# Fitting a minibinder to ribonuclease VapC

The surface that the binder covered on VapC, a ribonuclease from Actinomycetes, was mainly one helix and its flanking loops, where exposed aromatic and aliphatic side chains lay among charged ones. No binding was measured: every structure and outcome here was computed.

Target sequence: MVTLLYADTSSLIRAYLADEVEHAEFRELLLEGELPVVTSELTRVEFASAVSAAQRGNRVEVSSYVIDRFDWDCGEEGAITLLRLNSALLLPRARELVIGHAIPTLDAIHLAAALEQAAPLAAGDDLVMVTRDTRQAAVAAEKGLSVR

Starting binder: MRRARASYDEEEGEIVVEFESPNGEYIVLRAVSPDVLLLIVTEDGRILFEDRINLENESDRKFLEFVFKRILRDLPEEEKERYRRAFAEILSR

Predicted complex (target, then binder):
């Protein structure tokens, strides 16, 4: 078995938008590399929102091309696997996380998905949380995840 | 009619294949390496979209086909066939 990567929305945005810091590194790791990548179904909404905002800010000319590319990459043969947004599984854990830590709700839902869904899929192999959010990274590390 | 053309870009050392759609969208496919194309979609000199297509990756090949179909959508079927043959040539490399 190989290392499994959980990518949050901000790390995926870096992989898709060329003006992002570390774009080439994130694209190689998340889209062009050999390691399996998972994220939450929540990411589809967050990604569309972020790319739409980038279009309004003139960073992207046509958001639908970028959104379509991401949706394509999340398809059956794409580089990204979507974890079902299972509220009964995720919300109790996310609630615990926001009570115990100063992190936003959406960050807690991603952490919950990594801990409750991605960790079992890794089946004893390494699970790596891919993020540049320092608070999310600190919580991930505290819960025993490697962070990249 | 709009047409496909190919040229050698000596400055980049790469083969460039260009297509112009009837809707004014213009596709540039530039070989970055034997297996990787740079896809650029433009309109009236503006870059609408830019991405890397790995020809060894099935999902990437299908996405490229999707972009072509999107750009060719309003052509008569007879003209679509010319572009399909050009597209098939790109995929056969």

The 93-residue binder met this surface with a sheet and a helix. From the sheet, Phe49 rested on target Tyr65 and Val66, while Asp51 formed salt bridges with target Arg27 and Arg69. From the helix, Phe63 and Phe66 lay against target Trp72. Each variant was made from the baseline, the best design up to that point, and compared with it.

## 1. Position 5

Lysine in place of Arg5 was flagged as probably looser than the baseline in the prediction. Arg5, on the binder's first strand, had no consistent contact with the target, yet the variant could not be placed reliably. The contacts did not explain this, and Arg5 stayed.

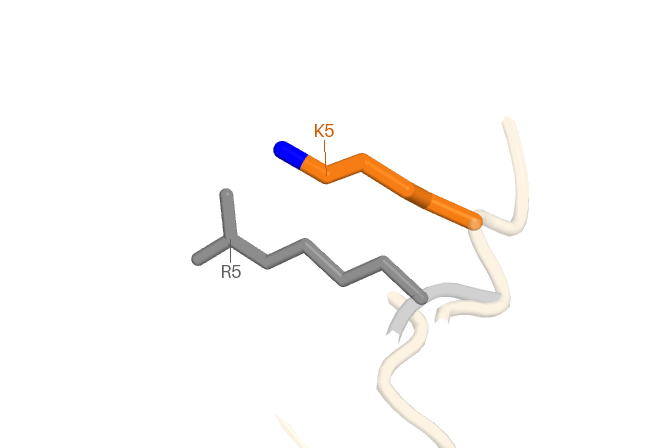
Lysine in place of Arg5, overlaid on the earlier pose, with the old side chain gray and the new one orange; target residues, blue in the close-ups, are too distant to appear. Dashes in these pictures mark polar contacts in a single prediction; a bond that most other predictions lack is treated as absent in the text.

## 2. Position 62

With arginine in place of Lys62, predicted binding strength seemed level with the baseline. Both side chains leaned from the binder's helix onto target Trp72, but arginine lacked lysine's salt bridge to target Glu77, suggesting that this bridge mattered little. Lys62 was retained.

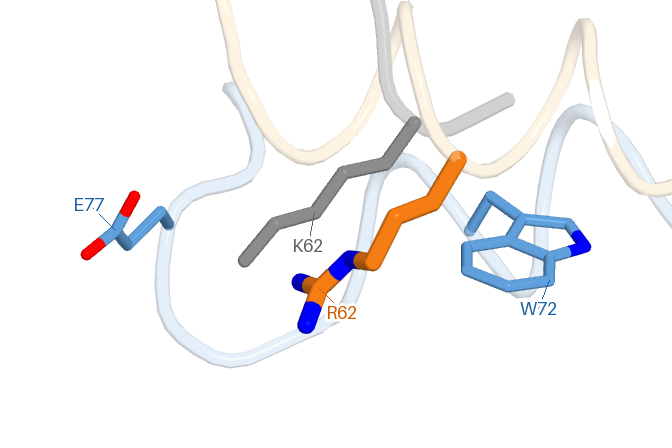
Arginine in place of Lys62, with target Trp72 and Glu77.

## 3. Position 70

Lysine in place of Arg70, set against the baseline, left the predicted advantage with the baseline. This helix arginine had hydrogen-bonded to target Ser64 and rested on Tyr65; with lysine, no dependable pose emerged. Lysine is shorter and offers fewer hydrogen-bond donors, which may have mattered in this particular design. The mutation was dropped.

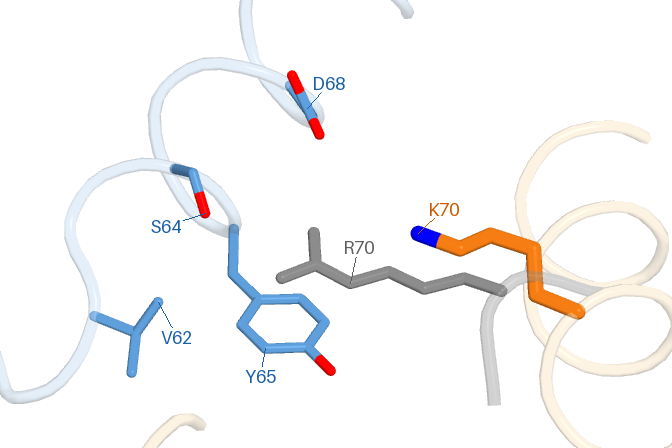
Lysine in place of Arg70, overlaid on the earlier pose, with target Val62, Ser64, Tyr65 and Asp68.

## 4. Positions 51 and 66

Isoleucine in place of Asp51, together with leucine in place of Phe66, was predicted to bind more tightly than the baseline. On the fifth strand, Ile51 gave up the salt bridges to target Arg27 and Arg69 and nestled against Val66 and Arg69. In the helix, Leu66 still touched target Trp72 but no longer Asp68.

The binder also shifted, bringing its Ile27 onto target Tyr65 and its Ile40 onto target Val62. Burying nonpolar surface may have outweighed the lost ion pairs, although this variant could not separate the two mutations. Both entered the baseline.

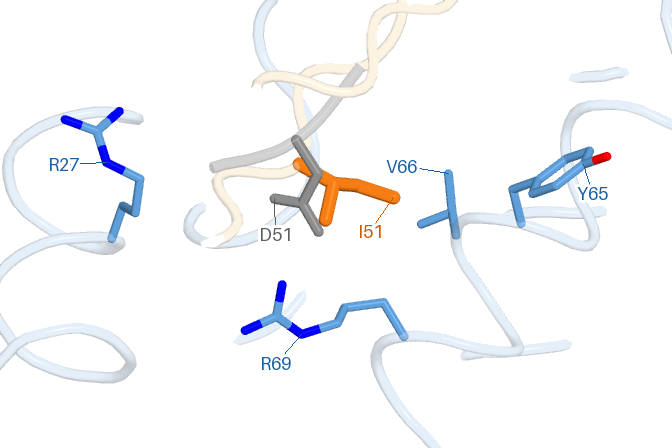
Isoleucine in place of Asp51, with target Arg27, Tyr65, Val66 and Arg69.

## 5. Position 51

With glutamate in place of Ile51, modelled binding seemed far weaker than for the baseline. Isoleucine had covered target Val66 and Arg69, whereas the glutamate variant found no credible placement. The nearby arginines apparently could not compensate for a charge beside the valine. Ile51 stayed.

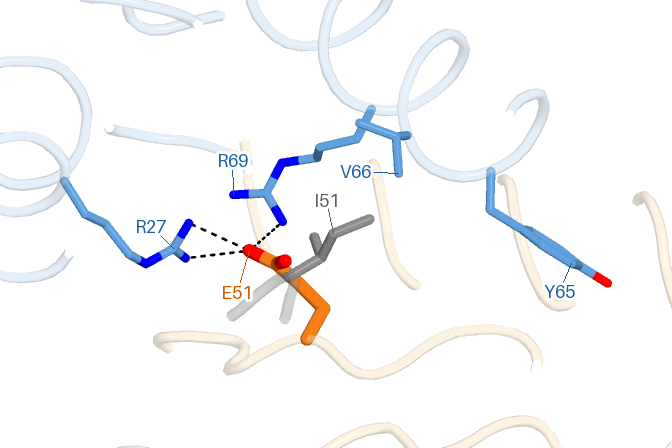
Glutamate in place of Ile51, with target Arg27, Tyr65, Val66 and Arg69.

## 6. Position 48

Isoleucine in place of Leu48 tied with the baseline in predicted binding. Either side chain on this fifth-strand position only grazed target Ala18, Asp19 and Gln55, so moving the branch point probably had little to disturb. Leu48 was kept.

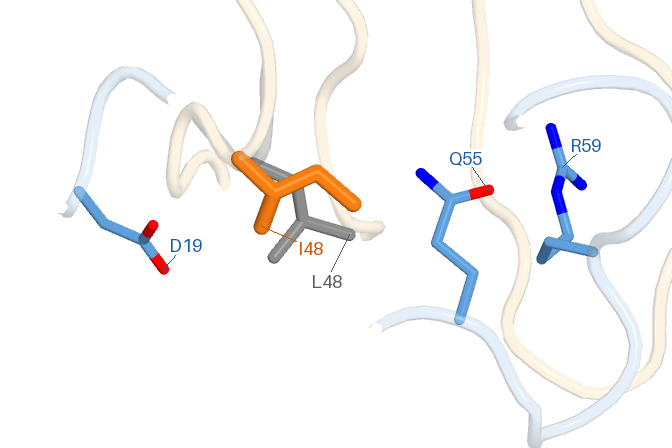
Isoleucine in place of Leu48, with target Asp19, Gln55 and Arg59.

## 7. Positions 27 and 50

Glutamate in place of Ile27, with lysine in place of Glu50, was flagged by the prediction as probably much looser than the baseline. Ile27, on the third strand, had lain against target Tyr65, while Glu50, on the fifth, only brushed target Tyr16 and Ala18. The variant had no trustworthy pose. Replacing a nonpolar contact with a charge was a plausible cause, but either mutation could have contributed. Neither was kept.

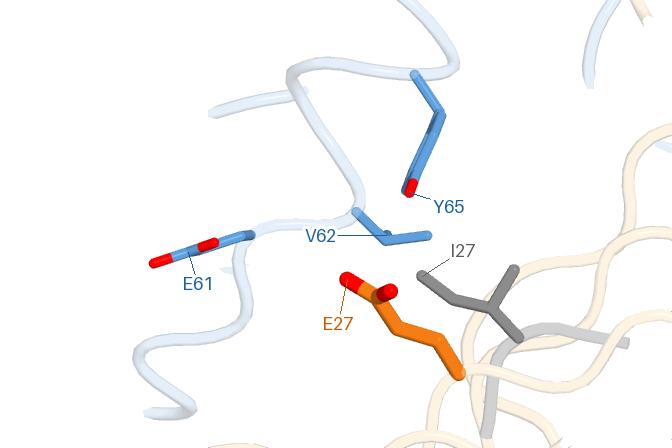
Glutamate in place of Ile27, with target Glu61, Val62 and Tyr65.

## 8. Positions 38 and 51

With tryptophan in place of Leu38 and leucine in place of Ile51, predicted binding strength fell far below the baseline. Leu38, on the fourth strand, had touched target Tyr65, and Ile51 had covered target Val66 and Arg69. No convincing complex emerged. Tryptophan might have crowded the site, or leucine might have suited the strand less well than β-branched isoleucine. Both were discarded.

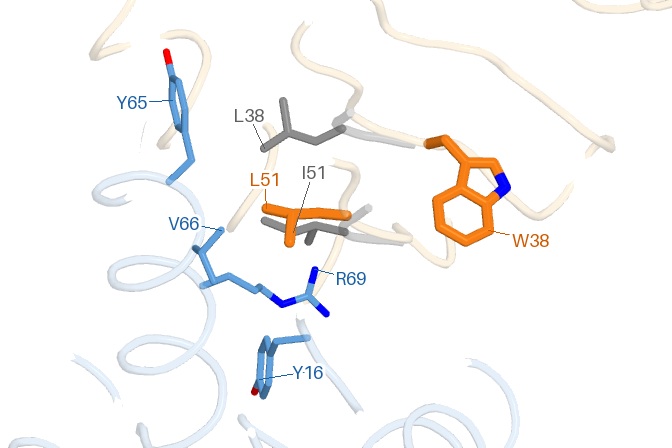
Tryptophan in place of Leu38 and leucine in place of Ile51, with target Tyr16, Tyr65, Val66 and Arg69.

## 9. Position 59

Arginine in place of Ser59 took the predicted advantage over the baseline. In the binder's helix, serine had hydrogen-bonded to target Trp72 and the backbone of Glu77. Arginine kept the main-chain bond to Trp72, donated hydrogen bonds to the backbone of Trp72 and Glu76, and lay along Trp72 and Glu77. Its length and positive tip probably suited this acidic loop.

Elsewhere, binder Leu48 and Glu50 gained backbone-to-backbone hydrogen bonds with target Ala18 and Tyr16, respectively, while binder Lys62 lost its salt bridge. Arg59 joined the baseline.

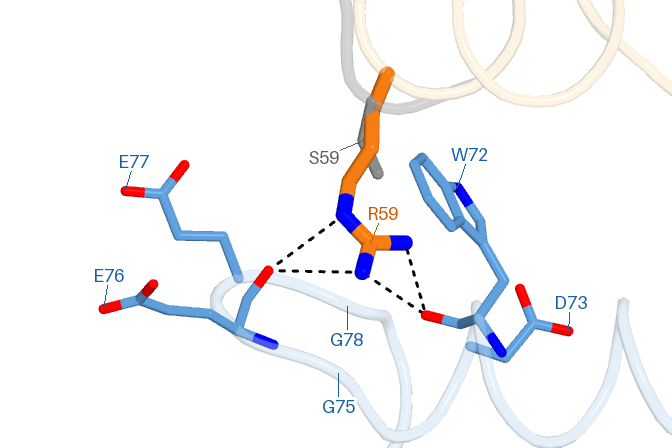
Arginine in place of Ser59, with target Trp72, Asp73 and Gly75 through Gly78.

## 10. Position 42

Glutamate in place of Thr42 was flagged as likely to bind far more loosely than the baseline in the model. The loop threonine had no persistent target contact, and glutamate merely skimmed target Val62. However, binder Ile40 lost its hold on that valine, and binder Glu50 lost its backbone bond to target Tyr16. The damage therefore appeared indirect. Thr42 remained.

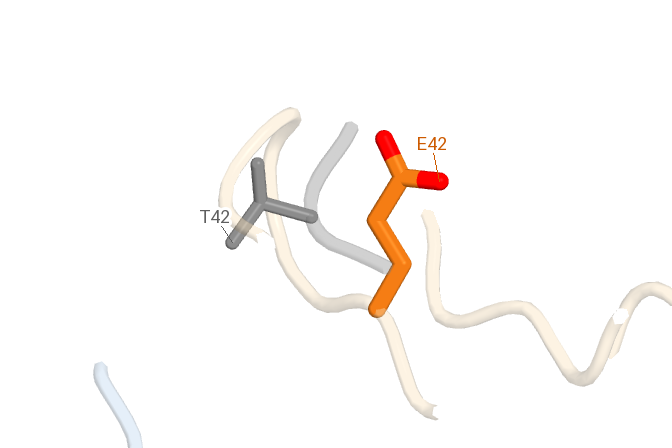
Glutamate in place of Thr42, with the old binder overlaid on the new pose and no target residue near enough to draw.

## 11. Position 23

With tyrosine in place of Asn23, computed binding seemed stronger than for the baseline. The loop asparagine had scarcely reached target Gly57 and Arg59, whereas tyrosine settled against target Arg59 and Glu61. A broad ring can cover the aliphatic stems of such charged residues, which probably helped. Nearby, binder Glu25 gained contact with target Val60 and a hydrogen bond to the backbone of Glu61. Tyr23 was carried forward.

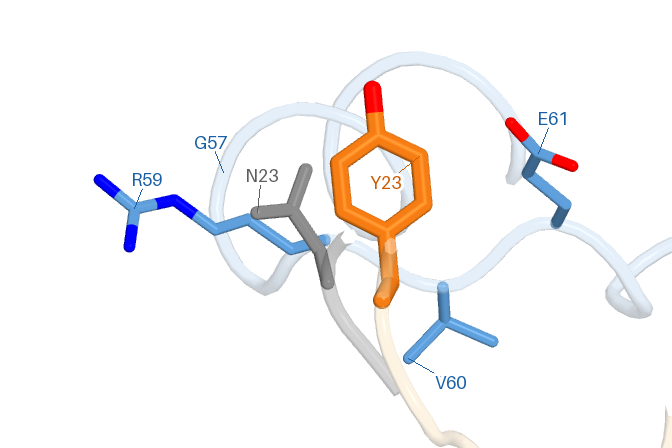
Tyrosine in place of Asn23, with target Gly57, Arg59, Val60 and Glu61.

## 12. Position 70

Lysine in place of Arg70, tested on the updated baseline, gave a predicted tie. Lysine reproduced arginine's hydrogen bond to target Ser64, contact with Tyr65 and salt bridge to Asp68. The contrast with variant 3 suggested that tolerance here depended on the rest of the interface. Arg70 was retained.

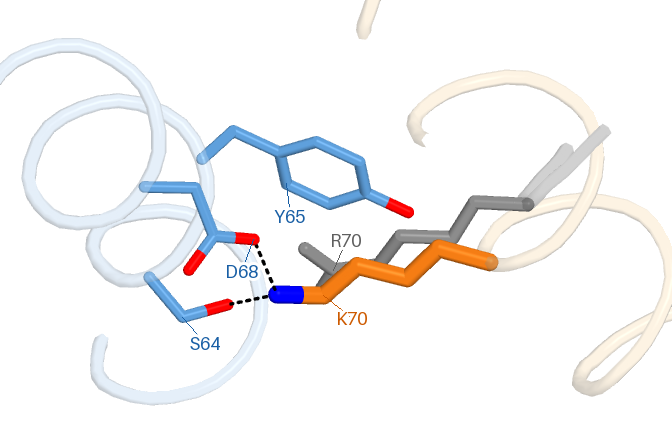
Lysine in place of Arg70, with target Ser64, Tyr65 and Asp68.

## 13. Position 51

Aspartate in place of Ile51 was predicted to be much looser than the baseline. The restored aspartate formed a salt bridge with target Arg69 and a hydrogen bond to Tyr65, but left Val66. The pose moved, and binder Tyr23 lost its contacts with target Arg59 and Glu61. This single reversal supported the inference that nonpolar packing at position 51 was worth more than an ion pair. Ile51 stayed.

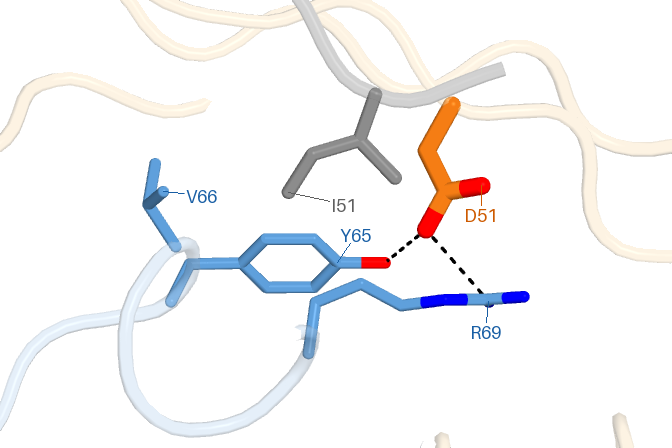
Aspartate in place of Ile51, with target Tyr65, Val66 and Arg69.

## 14. Position 25

With lysine in place of Glu25, expected binding strength seemed far lower than for the baseline. The loop glutamate had lain along target Val60, Glu61 and Val62, hydrogen-bonding to the Glu61 backbone despite their like charges. Lysine made only glancing contact with target Arg59. Fit and backbone bonding apparently counted for more than relieving repulsion, and Glu25 was kept.

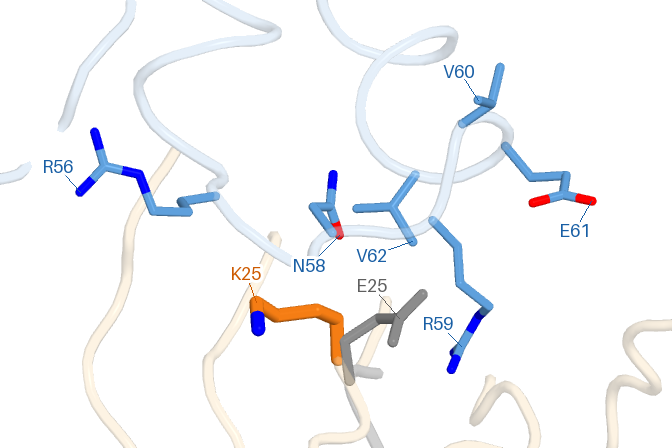
Lysine in place of Glu25, with target Arg56 and Asn58 through Val62.

## 15. Positions 23 and 38

Isoleucine in place of Tyr23, with tyrosine in place of Leu38, left a large predicted advantage with the baseline. Ile23 only brushed target Gln55 and Asn58, abandoning Arg59 and Glu61, while Tyr38 failed to maintain leucine's contact with target Tyr65. Binder Glu50 also lost its backbone bond to target Tyr16. Either mutation could have been responsible, and neither was kept.

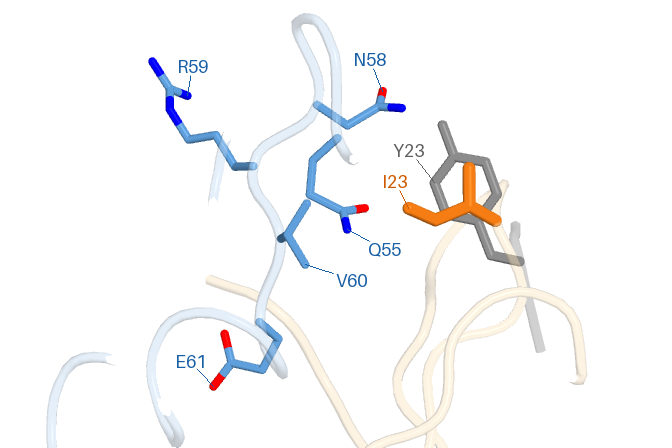
Isoleucine in place of Tyr23, with target Gln55 and Asn58 through Glu61.

## What the target favored

The best design was variant 11, which carried Tyr23, Ile51, Arg59 and Leu66. It was predicted to bind far better than the starting binder, with a confidently modelled interface.

Final binder: MRRARASYDEEEGEIVVEFESPYGEYIVLRAVSPDVLLLIVTEDGRILFEIRINLENERDRKFLELVFKRILRDLPEEEKERYRRAFAEILSR

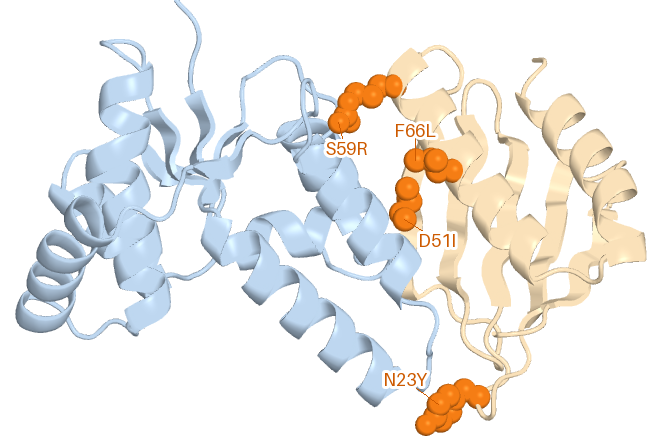
The final complex, with the target pale blue, the binder pale orange and the changed side chains as orange spheres.

The predictions favored a nonpolar center: binder Ile27, Leu38, Ile40, Phe49 and especially Ile51 over target Val62, Tyr65 and Val66, with binder Phe63 and Leu66 against target Trp72. Around it, they favored an aromatic ring at binder position 23, glutamate at 25, arginine at 59 and a long cation at 70, with arginine the safer choice there. The best design also bonded its fifth strand to the backbone of target Tyr16 and Ala18.

The predictions disfavored acidic residues at binder positions 51 and 42, and lysine at 25 or 5. A charge at 27 and large aromatics at 38 also looked risky, although these were tested only alongside other mutations.